Student: The target is a MarR family transcriptional regulator from Paracoccaceae: MTNPNSPATASWIALFRAQKRARTAIDSALNSANLPPLEQYDVLWALEQAMPLGLRPYELEQAVLLPQHGISRLTSQMVKQDLLVRLPCPDDKRGFRLVPSDSGLLLRQRMWQIYQPVITDFFQAKLAPDEVQELMQLLCRTG

The starting nanobody, numbered straight along its chain, is: EVQLVESGGGVVQPGGSLRLSCVASRIIYPLFFMAWYRQTPGNQRDWLATILAGGLVVYADSVKGRFTVSRDNAKNTVYLQMNSLRPEDTALYYCRDNILGYWGQGTLVTVSS

The two are predicted to dock like this:
């Protein structure tokens, strides 16, 4: 399975498997609460951080944390659902910027209420608080 | 708990420059969404700029073109470069971690002739 003389390879595999487990846990929790998938949270959070100005679609692609296909289609759907608002660009009459609507802000907050405990349980069910802090520091050093 | 520490404030003449730093304390965490604010006495904190996870920075109109935000993840530091300072820029400057909601203690910038 892994090379026993390559802790880097083993850590790499463990990282990818942990991300998959975390994603499964979040997707399951959001679905059980009849909430949208994590991709919408990622869009809403990034746009919330860019308020009041918002982001153009290509800027949003750079600001989201998760790799996403079809962000243009996703954001168009979210505008139709009154979760996002298109604003004119002052220096580009053909372009637009996206911001969350009030409904979008409320949705992000409701999703966080489901998401936050899943994050906490994912780490703290198996790791002591000082181990979680050490893990964070180690991961930051790889970036 | 995580602490954010601002530094680099001081007294400077109009037209001058200062560079502020915001360092996470000895507890290091990712600088994915960091913001700068400032506050004058008796007023609410005014948003100045936010650096997003991908490195894009959005600026308030009042500082666009004069202030620049950058990030050095290796030093766990976010910077605010302030150029062409005006007396109206006199304020207590704060950084904020938008993910965890923590604020620094602030660093004072005074612009006076």
């Amino acid at each position: 399975m892994t090379n026993p003389n390559s802790p880097a390879t083993a850590s790499w595999i463990a990282l990818f498997r942990a991300q998959k487990r975390a994603r499964t846990a979040i997707d399951s929790a959001l679905n059980s609460a009849n909430l949208p998938p994590l991709e919408q949270y990622d869009v809403l959070w990034a746009l919330e951080q860019a308020m009041p100005l918002g982001l153009r679609p290509y800027e949003l692609e750079q600001a989201v944390l998760l790799p996403q296909h079809g962000i243009s289609r996703l954001t168009s759907q979210m505008v139709k659902q009154d979760l996002l608002v298109r604003l004119p660009c002052p220096d580009d009459k053909r372009g637009f910027r996206l911001v969350p609507s009030d409904s979008g802000l409320l949705l992000r907050q409701r999703m966080w209420q489901i998401y936050q405990p899943v994050i906490t349980d994912f780490f703290q069910a198996k790791l002591a608080p000082d181990e979680v802090q050490e893990l964070m520091q180690l991961l930051c050093r790889t970036g | 708990e995580v602490q954010l520490v601002e530094s680099g404030g001081g007294v400077v003449q109009p037209g001058g420059s200062l560079r502020l730093s915001c360092v996470a304390s000895r507890i290091i965490y990712p600088l994915f969404f960091m913001a700068w604010y400032r506050q004058t006495p008796g007023n609410q904190r005014d948003w100045l700029a936010t650096i997003l996870a991908g490195g894009l920075v959005v600026y308030a109109d009042s500082v666009k073109g004069r202030f620049t935000v950058s990030r050095d993840n290796a030093k766990n530091t976010v910077y605010l470069q302030m150029n062409s300072l005006r007396p109206e820029d006199t304020a207590l400057y704060y950084c904020r971690d938008n993910i965890l909601g923590y604020w620094g203690q602030g660093t004072l910038v005074t612009v006076s002739s």

Tutor: Every structure and binding effect here is a computed estimate that only experiments could confirm.

Student: Round 1 makes I27→V and I28→W in the binder's CDR1, and Y59→V in CDR2. I27 rests against the target's Q133, I28 grazes M136, Q137 and C140, and Y59 grazes L53. What would you expect?

Tutor: Expect stronger binding, probably, so all three enter the running best. W28 lies against the target's helical M136, Q137 and C140 and makes a backbone hydrogen bond with Q133, while the binder's F32 gains contact with C140. V27 and V59 make only faint contacts. The broad tryptophan ring plausibly covers that helix better, though this round cannot separate the mutations.

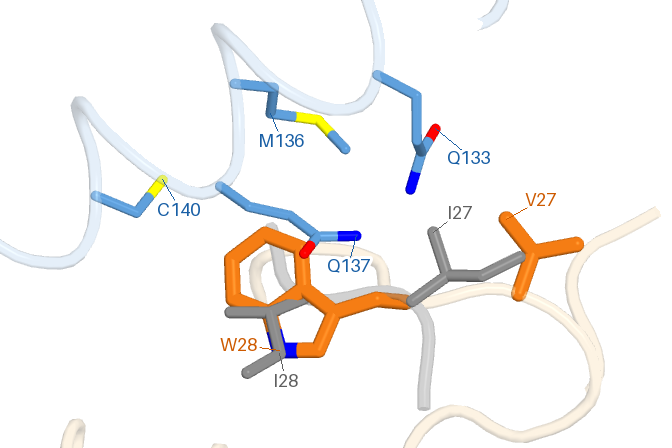
I28→W and I27→V beside the target's Q133, M136, Q137 and C140, with old side chains gray, new ones orange and target residues blue. Here and below, any dashes link polar atoms that lie close in one sampled model; some don't hold up in repeat predictions, and the text doesn't count them.

Student: Round 2 tries W28→Y, at the residue now covering that helix. Does affinity improve?

Tutor: No, predicted affinity drops. Y28 keeps the hydrogen bond and the target's M136 and Q137 but loses C140, and the binder's L52 slips off the target's Q49. A single ring probably covers too little of this surface.

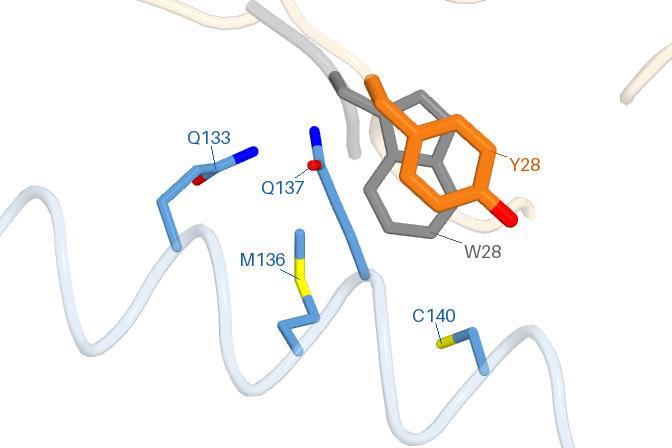
W28→Y beside the target's Q133, M136, Q137 and C140.

Student: Round 3 is F33→M in CDR1, where the phenylalanine sits against the target's W45 and Q49. Assess whether it damages binding.

Tutor: It does; predicted binding suffers badly, and the binder has no reliable placement. Methionine is hydrophobic too, but its flexible chain may be a poor substitute for a flat ring against a tryptophan and an amide.

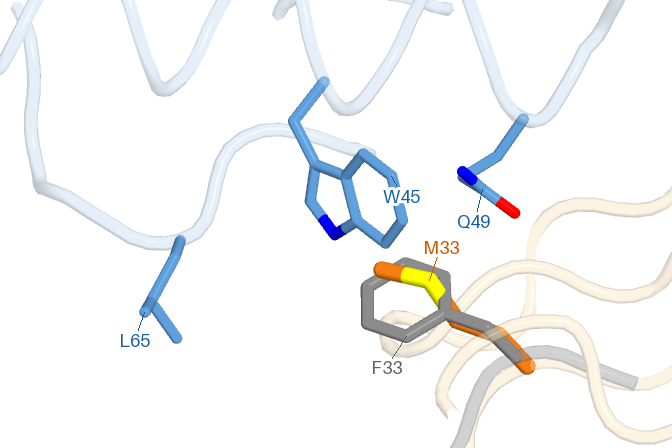
F33→M beside the target's W45, Q49 and L65.

Student: Round 4 makes L52→S in CDR2, where the leucine touches the target's Q49. Say whether it raises binding.

Tutor: It doesn't; it lowers predicted binding sharply, leaving the docking uncertain. A small polar serine presumably gives up the nonpolar bulk needed here.

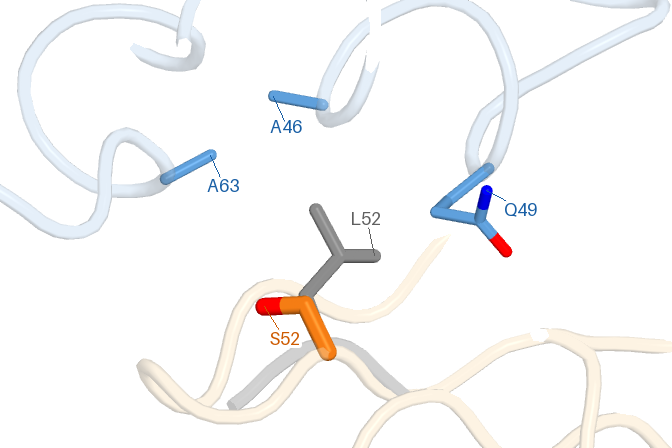
L52→S, overlaid on the earlier pose, beside the target's A46, Q49 and A63.

Student: Round 5 changes the same leucine, still against the target's Q49, with L52→M. Sort it: stronger binder, weaker binder or no change.

Tutor: Stronger binder, by prediction, and M52 joins the running best. It keeps Q49 and adds the target's A50 and L55. The longer, unbranched chain probably reaches nonpolar surface that leucine misses.

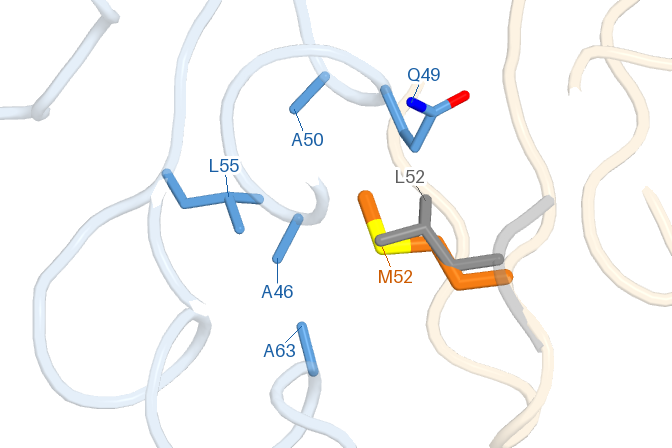
L52→M beside the target's A46, Q49, A50, L55 and A63.

Student: Round 6 combines W28→N, T50→Q and N98→V. W28 covers the target's helix around Q137. T50, in CDR2, hydrogen bonds to the backbone of the target's Q49, and N98, in CDR3, also bonds to Q49. Is this likely to hurt?

Tutor: Yes, it likely hurts a great deal, and no trustworthy complex emerges. The ring is gone, valine's side chain cannot hydrogen bond, and glutamine may be too long to replace threonine. Any of these could be responsible.

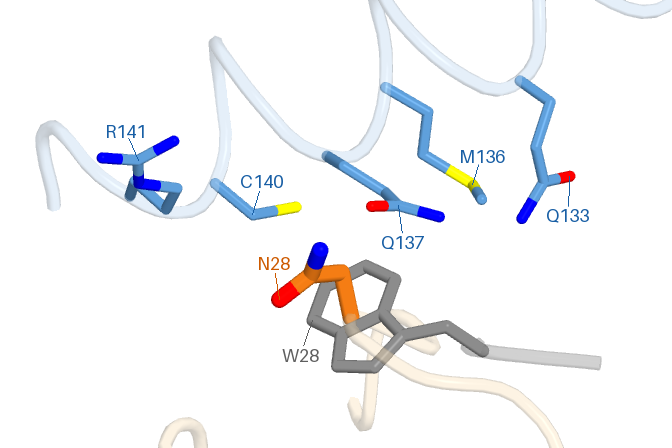
W28→N, overlaid on the earlier pose, beside the target's Q133, M136, Q137 and C140.

Student: Round 7 brings W28→F at that helix, V58→T in CDR2, where valine meets the target's A50, and I99→V in CDR3, where isoleucine brushes W45. What would you expect?

Tutor: Expect weaker binding, likely. F28 keeps tryptophan's partners and hydrogen bond, V99 still brushes W45, and T58 only skims Q49, A50 and L55. The binder's K64 also leaves the like-charged target R97, without rescuing the result. A smaller ring or a looser fit at A50 could explain the loss.

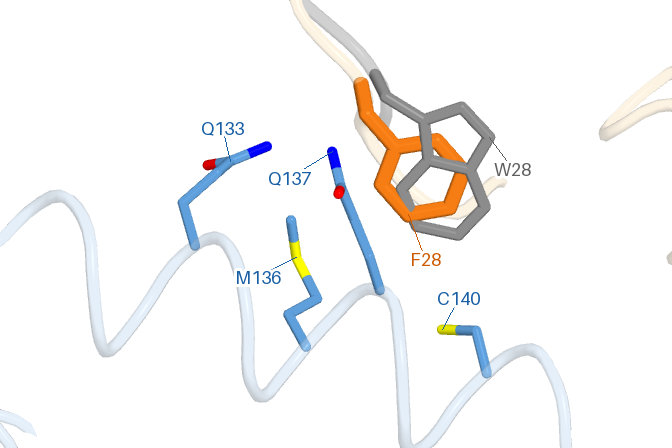
W28→F beside the target's Q133, M136, Q137 and C140.

Student: Round 8 is F32→L in CDR1, where the ring leans on the target's C140. Does affinity improve?

Tutor: No, predicted affinity drops steeply. L32 holds no lasting contact with the target, and the binder's W28 loses both C140 and its hydrogen bond, though it still touches Q133. F32 therefore seems to support the loop's arrangement as well as making its own contact.

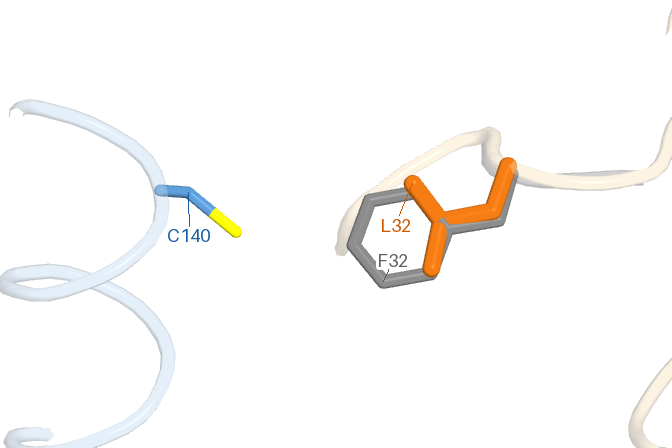
F32→L beside the target's C140.

Student: Round 9 has V27→I, L56→F and N98→D. V27 grazes the target's Q133, L56 in CDR2 lies against L55 and E59, and N98 bonds to Q49. Assess whether they damage binding.

Tutor: They do; predicted binding suffers severely, with no dependable docking. I27 merely restores the starting residue, so I suspect crowding by F56 or the charge on D98, though neither is isolated.

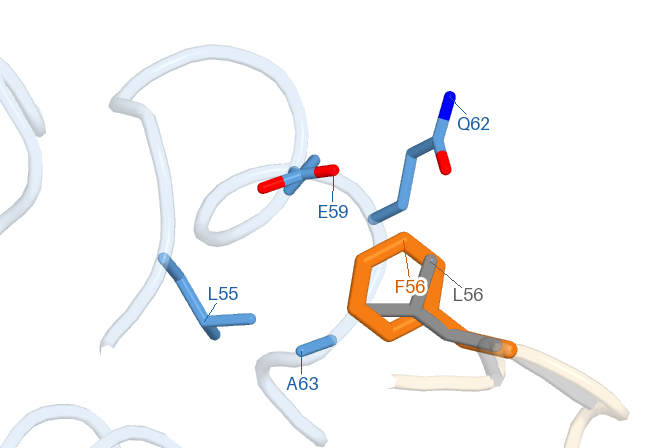
L56→F, overlaid on the earlier pose, beside the target's L55, E59, Q62 and A63.

Student: Round 10 makes T50→P, V59→L and N98→T. T50 and N98 both bond to the target's Q49, while V59 lightly touches L53. Say whether this raises binding.

Tutor: It doesn't; predicted binding falls a long way, and the pose is unresolved. Proline removes a hydroxyl and may distort the backbone, while threonine is shorter than asparagine. Both bonds could be at risk, but the cause remains open.

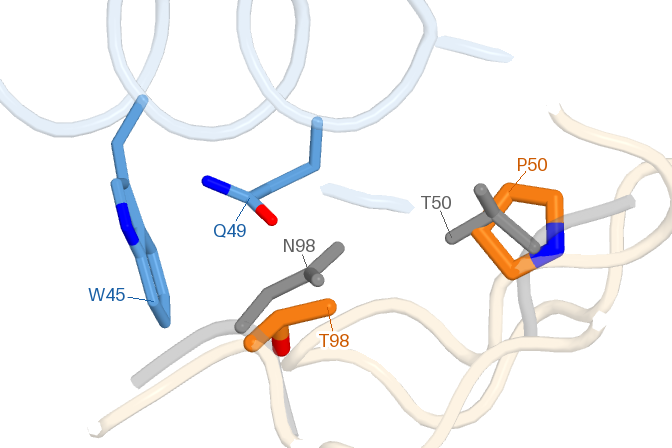
N98→T and T50→P beside the target's W45 and Q49.

Student: Round 11 applies W28→I alone, returning to the starting residue where tryptophan spans the target's Q133, M136, Q137 and C140. Stronger, weaker or no change?

Tutor: A much weaker binder, as modelled. I28 only skims M136 and Q137, the hydrogen bond disappears, and the binder's F32 loses C140. This isolates the tryptophan's value and suggests that W28 and F32 help seat each other.

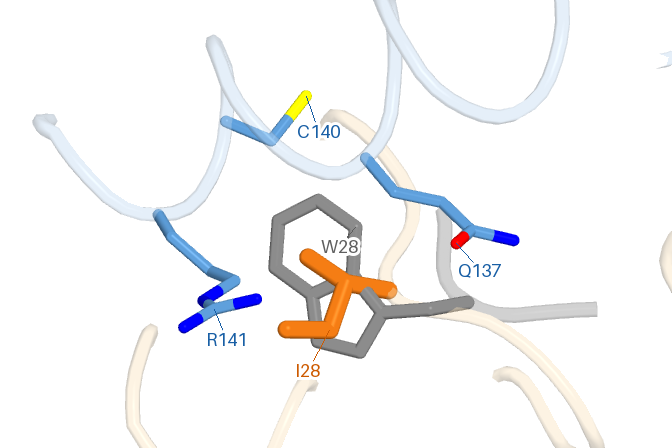
W28→I, with the old binder overlaid on the new pose, beside the target's Q137, C140 and R141.

Student: Round 12 combines F32→Q, L56→Q and V58→L. The old residues touch the target's C140, its L55 and E59, and its A50, respectively. Is this likely to hurt?

Tutor: Yes, it likely hurts greatly, and the binder finds no convincing position. Two hydrophobic side chains turn polar and a third grows. Losing F32 might suffice, given round 8, but the mutations cannot be separated.

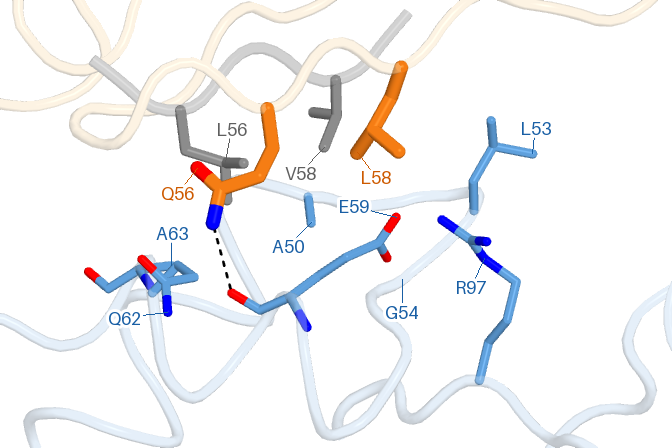
L56→Q and V58→L beside target residues including A50, L53, E59 and A63.

Student: Round 13 makes W28→F, P30→R and M52→L. W28 and P30, both in CDR1, share the target's M136 and C140, while M52 meets Q49, A50 and L55. What would you expect?

Tutor: Expect far weaker binding, likely, with the complex poorly defined. L52 undoes an earlier gain, F28 shrinks the ring, and R30 puts a long, charged chain where compact proline meets nonpolar surface. Each may contribute.

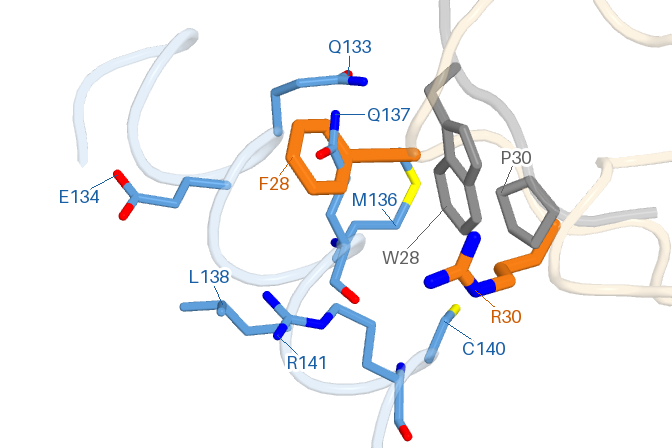
W28→F and P30→R, overlaid on the earlier pose, beside target residues including Q133, M136, Q137 and C140.

Student: Round 14 is L56→A, at the leucine lying against the target's L55 and E59. Does affinity improve?

Tutor: No, predicted affinity drops heavily. A56 touches the target's A63 instead and loses both former partners. A methyl group is probably too short to cover L55 and the hydrocarbon part of E59.

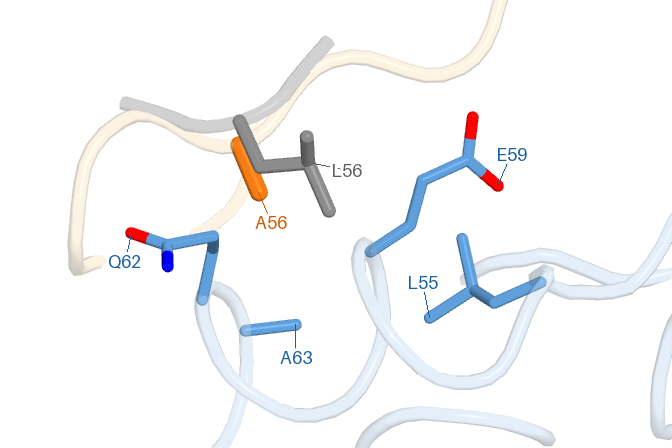
L56→A beside the target's L55, E59, Q62 and A63.

Student: Round 15 tries F33→I, replacing the ring against the target's W45 and Q49. Assess whether it damages binding.

Tutor: It does; predicted binding suffers. I33 keeps Q49 but loses W45. The binder's T50 lets go of Q49, hydrogen bond included, and M52 trades the target's A50 for A46. The ring apparently helps position these neighbours. The contacts don't show why isoleucine costs less than methionine.

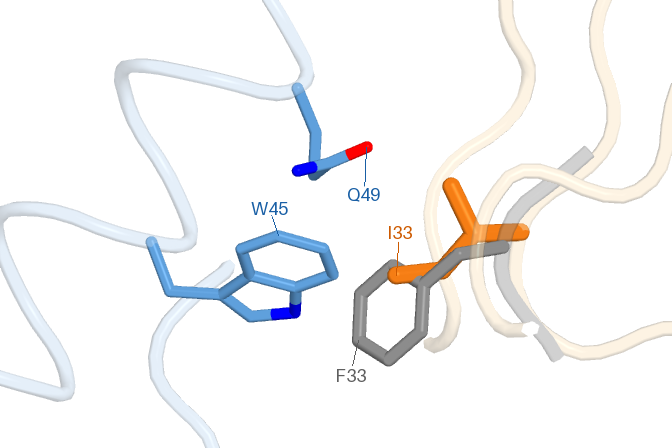
F33→I beside the target's W45 and Q49.

Student: Round 16 has F33→V, L56→I and N98→E. F33 meets the target's W45 and Q49, L56 meets L55 and E59, and N98 bonds to Q49. Say whether this raises binding.

Tutor: It doesn't; it lowers predicted binding markedly, and no credible arrangement is found. Losing the ring fits earlier results, but isoleucine's different branching or glutamate's length and charge may also matter.

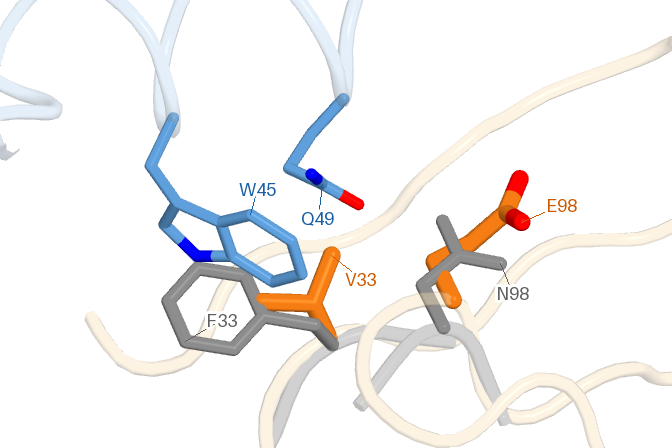
F33→V and N98→E, overlaid on the earlier pose, beside the target's W45 and Q49.

Student: Round 17 makes F33→W, again at the target's W45 and Q49. Stronger, weaker or no change?

Tutor: Essentially no change is predicted, so the running best keeps F33. W33 retains both partners and adds the target's L65. An aromatic face seems to be what matters, with the extra contact bringing no clear benefit.

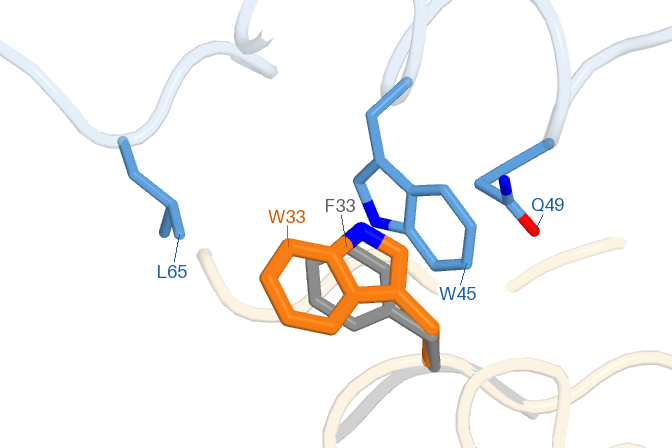
F33→W beside the target's W45, Q49 and L65.

Student: Round 18 combines P30→M, F32→L and T50→H. P30 touches the target's M136 and C140, F32 touches C140, and T50 bonds to the backbone of Q49. Is this likely to hurt?

Tutor: Yes, it likely hurts badly, leaving the binding mode uncertain. F32→L is already costly alone, so this says little about the other two mutations.

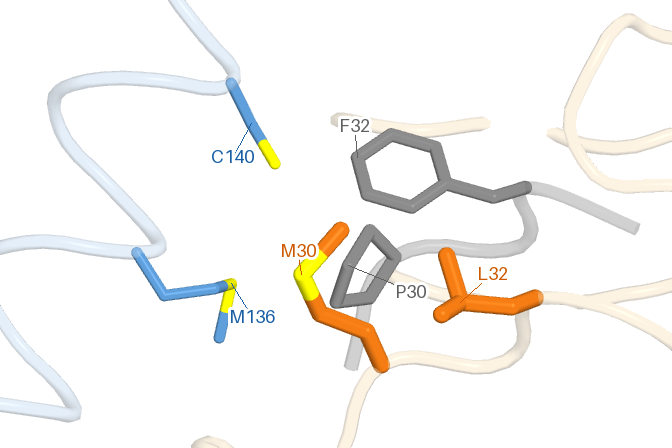
P30→M and F32→L beside the target's M136 and C140.

Student: Which design comes out best?

Tutor: The one from round 5, carrying I27→V, I28→W, L52→M and Y59→V. It has a confidently modelled interface and is predicted to bind far better than the start: EVQLVESGGGVVQPGGSLRLSCVASRVWYPLFFMAWYRQTPGNQRDWLATIMAGGLVVVADSVKGRFTVSRDNAKNTVYLQMNSLRPEDTALYYCRDNILGYWGQGTLVTVSS

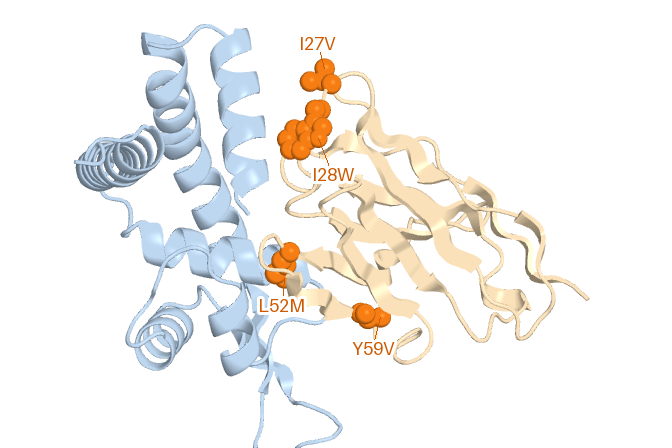
The whole final complex, with the target pale blue, the binder pale orange and side chains that differ from the start as orange spheres.

Student: What does this target want from a binder?

Tutor: The predictions favor covering two patches. Along the target's helix from Q133 to C140, they favor a large ring at binder position 28, tryptophan above the alternatives tried, supported by F32 and accompanied by P30.

Around the target's W45, Q49, A50 and L55, they favor an aromatic at binder position 33, either phenylalanine or tryptophan, a long hydrophobic methionine at 52, and leucine's reach at 56. V58 touches the target's A50, and the framework's W47 covers its P52 and L53. The binder's T50 and N98 hydrogen bond to Q49 and look worth keeping, although they, like P30 and V58, change only alongside other mutations.

The predictions argue against nonaromatic side chains at binder positions 28, 32 and 33, and against small ones such as serine at 52 or alanine at 56. Hydrophobicity alone appears insufficient, since shape and reach matter too.